The starting design was a 63-residue minibinder modelled against an anti-sigma factor antagonist from an unclassified Actinomadura. Its strands lay across target helices and the adjoining loops, while its own helix faced away from the interface. Every structure and every effect on binding described here was computed, not measured.

Target sequence: MTAMSESAGTGPTLSTVVGAAGPWTTVELTGELDLATAPALLDEVAGLIAREAPPRIALEVSRVSFCDSSGINVFIRLWKRAAACGGELVLLRPPARLADLVSRAGLDEHLRVCEALPEVPGATPEPA

Starting design: MIIIDYGKYRIFISFDKYGKLIVLYIDLKDLDPELVVVDFDPKKDFESIAEAAIEAIEKRINQ

The predicted pose of the binder on its target:
């Protein structure tokens, strides 16, 4: 059972649920990632990246129903910000179409796609 | 989404729900993204879509 928060953004068609899993800050996305929703997502996650040292961000994208070029732009910009701070941003459980797009575009050489959260070296095992 | 290589760039082209082209181009060397939104007639064929995207990119680069 995934923890849920009603503090998700008030944007038109994308909601976010921020959580934690061990060293990872998880951001669960539901809905459409497009020009209308991309700026708010960028701002929110950039704020999370700035609060972590090092930032470990997992964008849980299994419920993303639509993603266009503006969404790819957000993923790249956030990945670059996390990497610049010595951390990492991963895409967690992308739908097959999004995973295929990332792979065909050659972006998976930088933006890691995962089915489960990676273990972080030296991290304390998380309590159940 | 249409993905094209053009010189040092990889270009990602989508339409938004209002009929605009959303053009993302990324310099592959440093993975530096730029986004351009272009008004475009969605009834045009694929070659016209790619040409409009490249034209918009070149205009941005050469300004």
């Amino acid at each position: 059972m995934t923890a849920m928060s009603e503090s998700a953004g008030t944007g038109p068609t994308l909601s976010t649920v921020v959580g934690a899993a061990g060293p990872w800050t998880t951001v669960e996305l539901t809905g459409e990632l497009d020009l209308a929703t991309a700026p708010a997502l960028l701002d929110e996650v950039a704020g999370l990246i700035a609060r972590e040292a090092p930032p470990r961000i997992a964008l849980e994208v299994s419920r993303v129903s639509f993603c266009d070029s503006s969404g790819i732009n957000v993923f790249i910009r956030l990945w670059k910000r996390a990497a610049a701070c010595g951390g990492e941003l991963v895409l967690l459980r992308p739908p097959a179409r999004l995973a295929d797009l990332v792979s065909r575009a050659g972006l998976d050489e930088h933006l890691r796609v995962c089915e489960a959260l990676p273990e972080v070296p030296g991290a304390t095992p998380e309590p159940a | 989404m249409i993905i094209i290589d053009y010189g040092k760039y990889r270009i990602f082209i989508s339409f938004d729900k209002y009929g605009k082209l959303i053009v993302l181009y990324i310099d592959l060397k440093d993975l530096d993204p730029e986004l351009v939104v272009v008004d475009f007639d969605p009834k045009k064929d694929f070659e016209s879509i790619a040409e409009a995207a490249i034209e918009a990119i070149e205009k941005r680069i050469n300004q």

Binder Phe12, Ser14 and Ile22 formed hydrogen bonds with target Ser69. Binder Leu24, Ile26 and Pro33 covered the helix bearing target Ile72, Asn73 and Ile76. Further along, binder Leu31 reached target Trp79, and binder Asp32 formed a salt bridge with target Lys80. All substitutions were made in the binder, each round starting from the best design so far, called the working design.

Round 1 introduced Lys17Pro + Lys20Arg + Leu31Met. Neither lysine had a steady target contact, whereas Leu31, on the fourth strand, lay against target Ile76, Trp79 and His110, with a backbone hydrogen bond to Lys80. The variant ranked higher and became the working design. Met31 kept the hydrogen bond and touched target Trp79, Leu107 and His110, Arg20 grazed target Leu35, and Pro17 made no lasting contact. Flexible methionine may fit this largely nonpolar pocket better, although its contribution was not isolated.

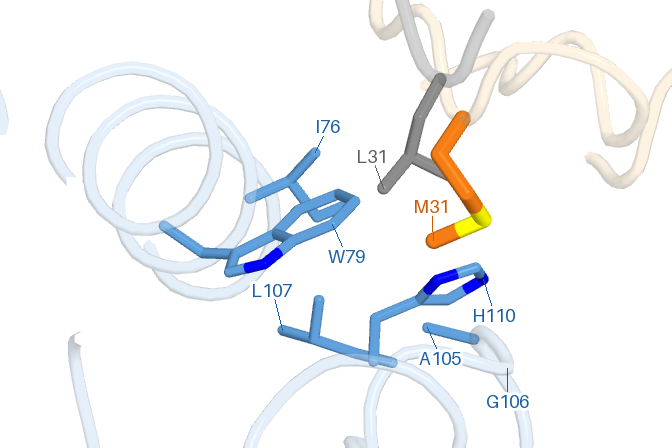
Leu31Met near target Ile76, Trp79, Leu107 and His110, with the old side chain in gray, the new one in orange and target residues in blue. Here and below, any dashes link polar atoms that lie close in one sampled model; the text counts only contacts that most of the models share.

Round 2 tested Phe12Tyr + Ile13Asn + Pro33Gly. On the second strand, Phe12 had rested on target Arg104 and Ala105, and Ile13 had brushed target Ser69; on the fourth, Pro33 had covered target Ile76 and Arg77. Predicted affinity fell. Tyr12 and Asn13 found new hydrogen bonds to the target, but Gly33 kept only its backbone bond to target Arg77, and binder Ile22 lost its bond to target Ser69. The added polarity may not have repaid the lost packing and the flexibility of glycine.

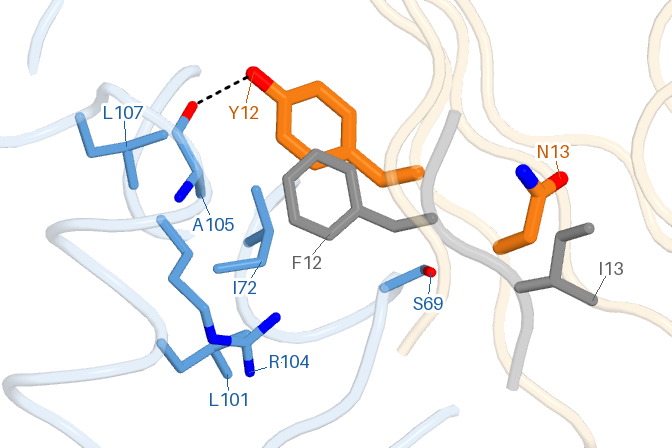
Phe12Tyr + Ile13Asn beside target Ser69, Ile72, Arg104 and Ala105.

In round 3, Ile3Asn + Phe12Gln replaced a first-strand residue touching target Arg104 and the ring adjoining target Arg104 and Ala105. The variant ranked far lower. Asn3 still met target Arg104 and Gln12 still met target Ala105, but binder Ile22 and Leu35 lost contacts with target Ser69. Amides are costly to remove from water and probably suited this patch less well than hydrocarbon.

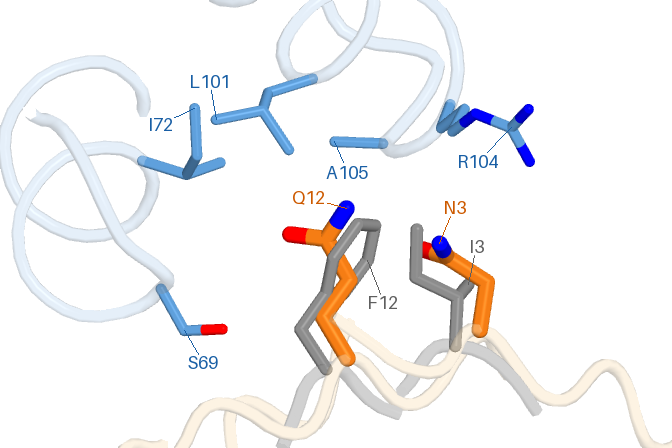
Ile3Asn + Phe12Gln with target Ser69, Leu101, Arg104 and Ala105.

Round 4 paired Ile22Leu + Pro33Ala. Ile22, on the third strand, had packed against target Leu35 and Ser69, and Pro33 against target Ile76 and Arg77. Predicted affinity was essentially unchanged, and the pair was not retained. Leu22 preserved the backbone bond to target Ser69, while Ala33 touched only target Ile76. The salt bridge from binder Asp32 disappeared, but binder Ile26 and Met31 gained contacts with target Ala105 and Gly106, respectively, perhaps in compensation.

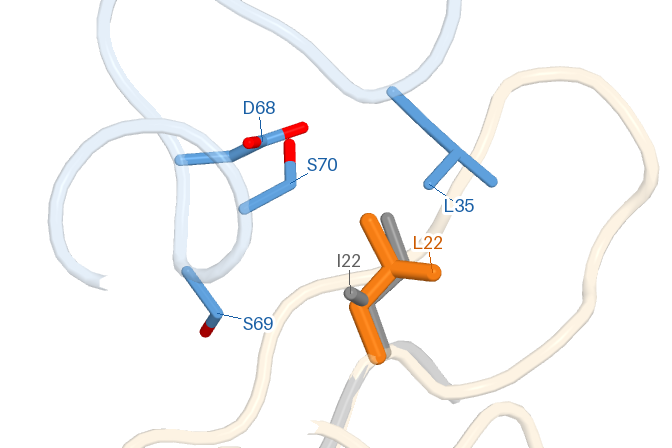
Ile22Leu next to target Leu35, Asp68, Ser69 and Ser70.

Ile3Leu + Leu35Tyr followed in round 5. Ile3 had touched target Arg104, and binder Leu35, on the fourth strand, had nestled against target Ser69, Ser70 and Asn73. Together they were predicted to weaken binding greatly. Leu3 kept its contact, but Tyr35 left both serines, lying against target Leu35 and Asn73, and binder Phe12 lost its backbone bond to target Ser69. The ring was probably too bulky for this spot.

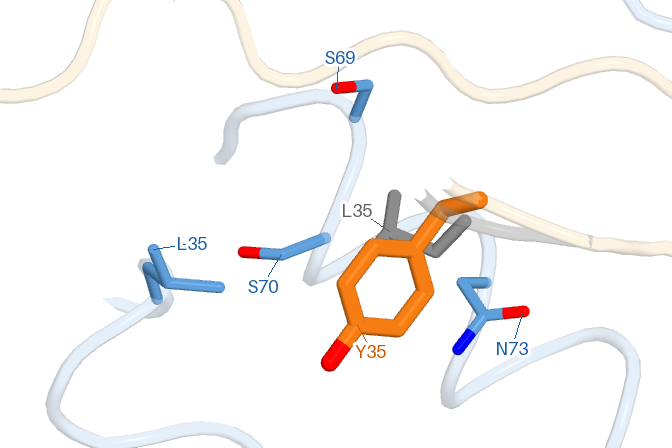
Leu35Tyr among target Leu35, Ser69, Ser70 and Asn73.

Round 6 made Lys44Ser + Ser48Gln + Ile57Val, in the binder's helix and the preceding loop, where none of the original residues steadily touched the target. Predicted affinity rose, and all three were carried forward. The new residues also stayed clear of the target, so the contacts did not explain the gain.

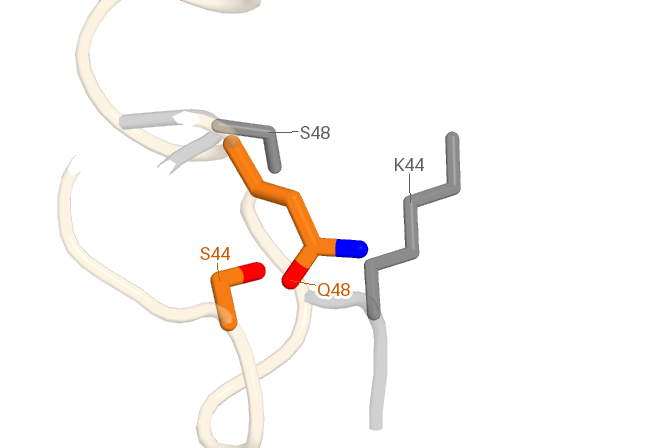
Lys44Ser + Ser48Gln, with the old binder laid onto the new pose and no target residue near enough to draw.

Round 7 tried Val36Gln + Phe40Tyr, at fourth-strand and loop positions without persistent target contacts. The variant ranked about level with the working design and was set aside. Neither new side chain engaged the target, consistent with some tolerance for polarity there.

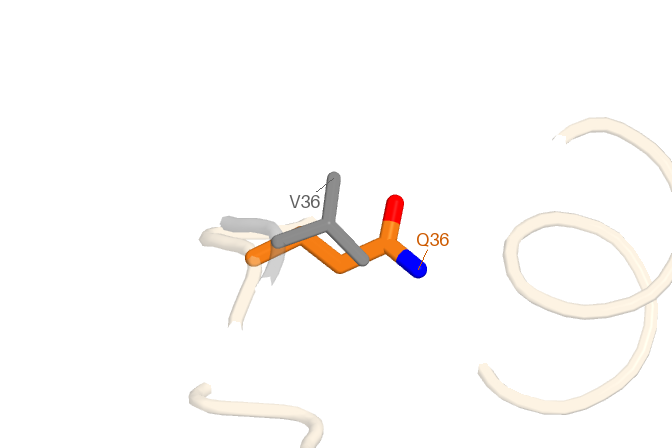
Val36Gln, with no target residue near enough to draw.

Round 8 combined Arg10Tyr + Phe12Lys + Arg20Ala. Arg10 had hydrogen-bonded to the backbone of target Ala105, Phe12 had packed against that residue and bonded to target Ser69, and Arg20 had skimmed target Leu35. Predicted affinity was far lower. The variant could not be placed reliably on the target, leaving its contacts unknown. Burying a charge at position 12 was one plausible cause, and losing Arg10 another.

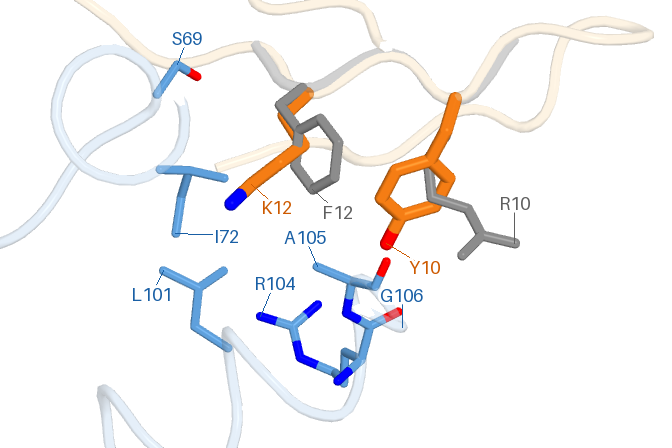
Arg10Tyr + Phe12Lys, laid onto the earlier design's pose, near target Ser69, Ile72, Arg104 and Ala105.

In round 9, Phe12Leu + Ala50Arg changed the ring resting on target Ala105 and a helix residue away from the interface. The pair was predicted to strengthen binding and entered the working design. Leu12 kept the backbone bond to target Ser69 and touched both Ile72 and Ala105 of the target. Binder Arg10 shifted its hydrogen bond to the backbone of target Arg104, and binder Leu24 and Leu28 gained contacts with target Ser69 and Gly106, respectively. A smaller hydrophobic side chain may have let the strands settle closer, though an indirect effect of Arg50, which made no steady contact, could not be excluded.

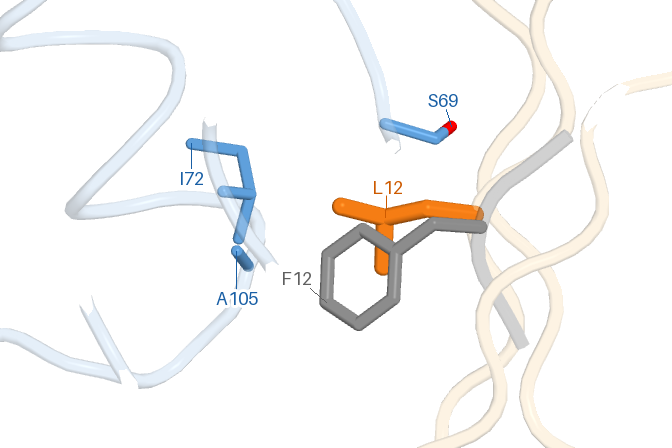
Phe12Leu with target Ser69, Ile72 and Ala105.

Round 10 examined Ile13Glu + Glu34Lys + Leu35Met. Ile13 and Glu34 had only brushed target Ser69 and Arg77, respectively, while binder Leu35 had sat against target Ser69 and Ser70. Predicted affinity fell sharply. Met35 left the serines for target Asn73, and binder Ser14 lost its backbone bond to target Ser69. As with tyrosine, leucine's shape seemed hard to replace, although placing Lys34 near target Arg77 may also have caused repulsion.

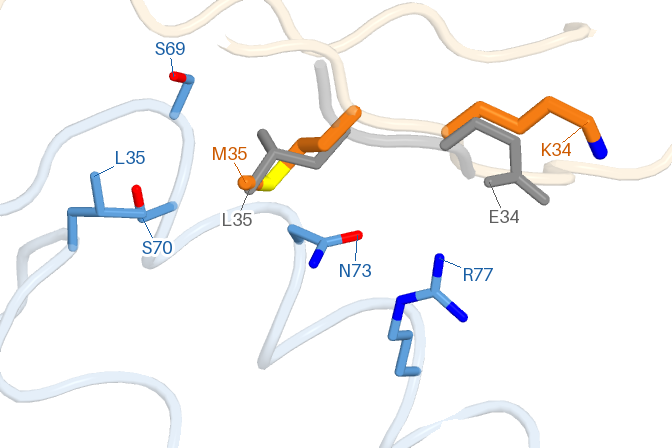
Glu34Lys + Leu35Met near target Ser69, Ser70, Asn73 and Arg77.

Round 11 brought Arg10His + Leu12Ala + Leu35Ala. Arg10 had bonded to the backbone of target Arg104, Leu12 had spanned target Ile72 and Ala105, and binder Leu35 had covered target Ser69 and Ser70. This design ranked far lower and yielded no dependable bound arrangement. Shortening all three side chains probably removed too much of the contact surface.

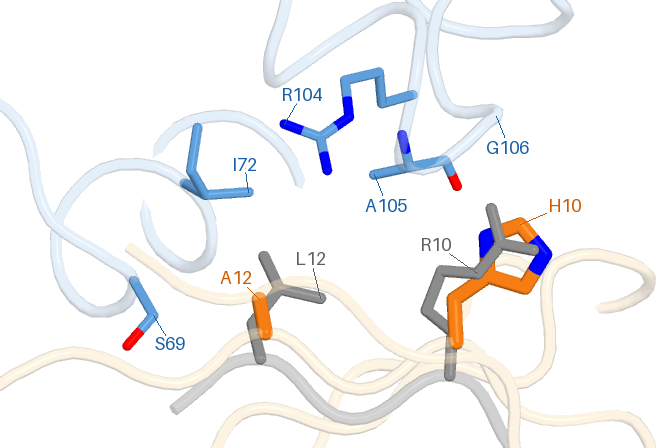
Arg10His + Leu12Ala beside target Ser69, Ile72, Arg104 and Ala105.

Ile26Trp + Pro33Tyr, in round 12, altered third- and fourth-strand residues lying on target Ile76, with Pro33 also bonded to target Arg77. Predicted affinity was much lower. Trp26 turned toward target Ala105 and Leu107, while Tyr33 reached target Lys80 but lacked the backbone bond to Arg77. Binder Leu12, Leu24 and Leu28 each lost contacts, suggesting that the large rings disturbed the neighboring packing.

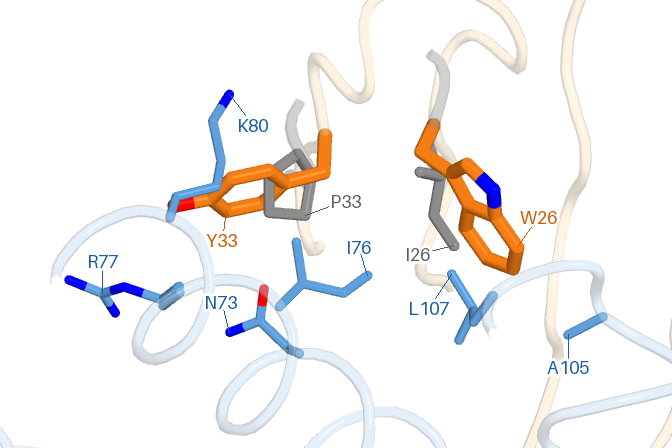
Ile26Trp + Pro33Tyr around target Ile76, Arg77, Lys80, Ala105 and Leu107.

Round 13 applied Tyr18Gly + Lys43Ala to loop residues with no steady target contact. The ranking hardly moved, and the working design was kept. The replacements likewise stayed off the target, and the loss of the backbone bond from binder Asp30 to target Lys80 carried no evident cost.

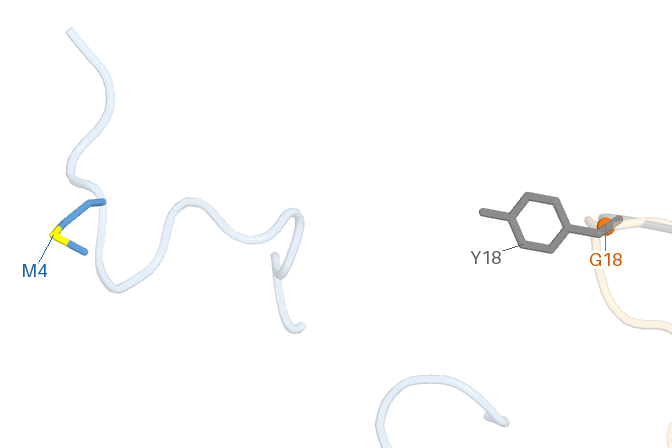
Tyr18Gly with target Met4.

Round 14 tested Ile13Tyr + Ser14Tyr + Leu24Asn. Ile13 had grazed target Ser69, Ser14 had touched target Asp68 and bonded to Ser69 through both backbone and side chain, and Leu24 had covered target Ser69, Ile72 and Asn73. The set was predicted to weaken binding greatly. Tyr13 made no steady contact, Tyr14 bonded to target Asp68 but left Ser69, and Asn24 bonded to target Ser69 and Asn73 but left Ile72. Binder Leu12 also lost its hold. The new hydrogen bonds apparently could not replace the original close fit.

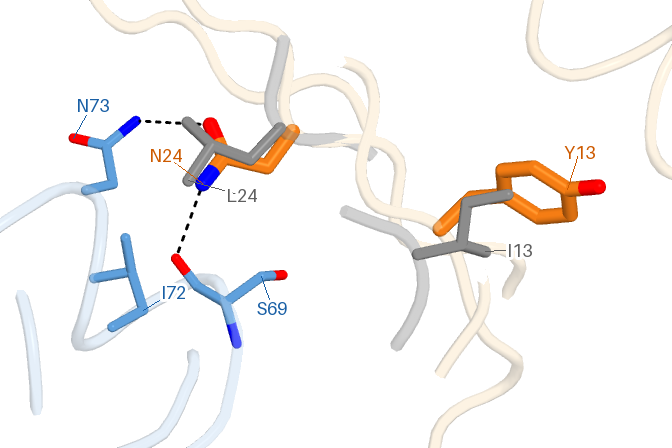
Ile13Tyr + Leu24Asn near target Ser69, Ile72 and Asn73.

Round 15 used Leu24Asn + Ile26Leu + Lys29Glu. Leu24 had lain across target Ser69, Ile72 and Asn73, Ile26 had touched target Ile76, and the loop residue Lys29 had no regular partner. Predicted affinity fell steeply. Leu26 kept its contact and Glu29 made none, while Asn24 again traded target Ile72 for hydrogen bonds. Binder Leu12 and Ser14 lost their backbone bonds to target Ser69. The recurrence suggested that position 24 needed a nonpolar side chain, though Leu24Asn was never tested alone.

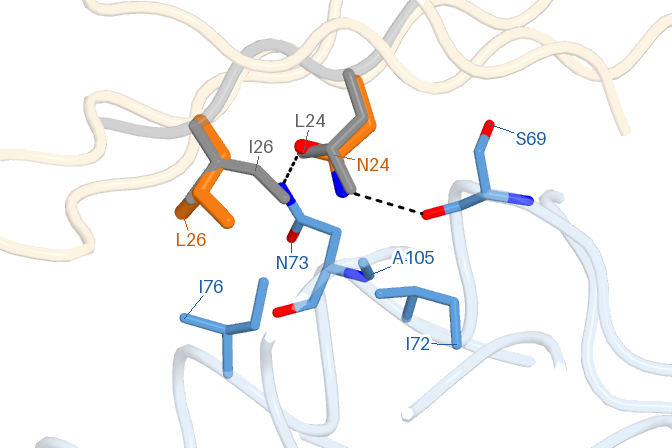
Leu24Asn + Ile26Leu against target Ser69, Ile72, Asn73 and Ile76.

In round 16, Ile13Ser + Ser14Ala + Glu34Lys replaced the serine bonded to target Ser69 and residues lightly touching target Ser69 and Arg77. The variant ranked far lower. Lys34 still brushed target Arg77, but neither Ser13 nor Ala14 held the target, and binder Ile22 lost its contacts. The hydroxyl of Ser14 may have organized this region, although the accompanying changes could also have contributed.

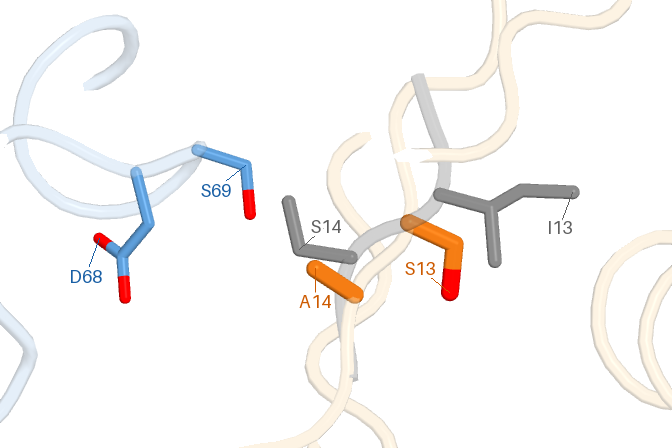
Ile13Ser + Ser14Ala beside target Asp68 and Ser69.

Round 17 introduced Ile22Phe + Leu28Lys + Met31Phe. Ile22 had packed against target Leu35 and Ser69, the loop residue Leu28 against target Gly106, and Met31 against target Ile76, Trp79, Leu107 and His110. Predicted affinity was far lower. Phe31 kept methionine's partners, but Lys28 left the target and Phe22 no longer packed against target Ser69. Binder Leu12 and Ser14 lost their backbone bonds to that serine, possibly because the ring at position 22 crowded it.

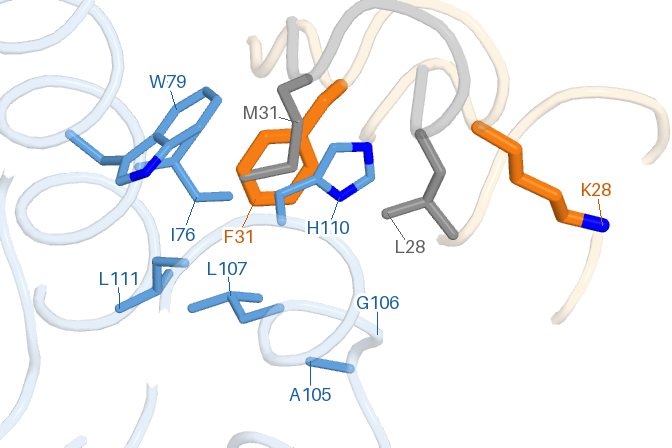
Leu28Lys + Met31Phe near target Ile76, Trp79, Gly106, Leu107 and His110.

The best design overall was that of round 9. It carried Phe12Leu + Lys17Pro + Lys20Arg + Leu31Met + Lys44Ser + Ser48Gln + Ala50Arg + Ile57Val, ranked far higher than the start and had a confidently predicted interface.

Final design: MIIIDYGKYRILISFDPYGRLIVLYIDLKDMDPELVVVDFDPKSDFEQIREAAIEAVEKRINQ

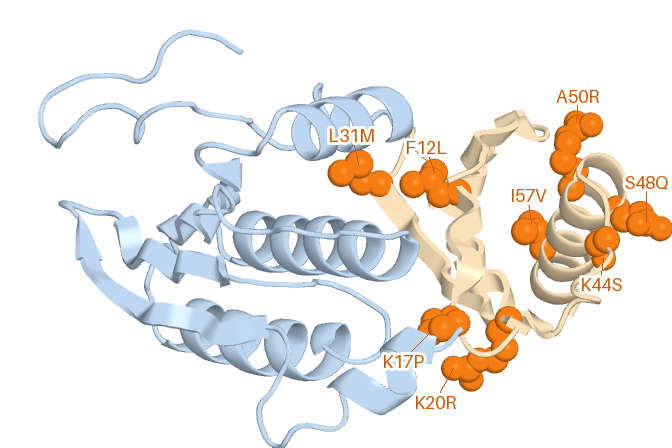
The final complex, with the target in pale blue, the binder in pale orange and side chains that differ from the start as orange spheres.

The predictions favored a binder that closely surrounded target Ser69, with hydrogen bonds from binder positions 12, 14 and 22, serine at 14, isoleucine or leucine at 22, and leucine at 35. They also favored medium-sized nonpolar side chains over the adjacent hydrophobic surface: binder Leu12 and Leu24 on target Ile72, binder Ile26 and a compact residue at 33 on target Ile76, and binder Met31 by target Trp79 and Leu107. Binder Arg10 and Leu28 held the edge from target Arg104 to Gly106, whereas the salt bridge to target Lys80 appeared less essential. Because substitutions came in groups, these individual preferences remained inferences. The predictions argued against polar or charged side chains at binder positions 12 and 24, large rings at 14, 22, 26, 33 and 35, and new hydrogen bonds gained at the expense of the fit around target Ser69.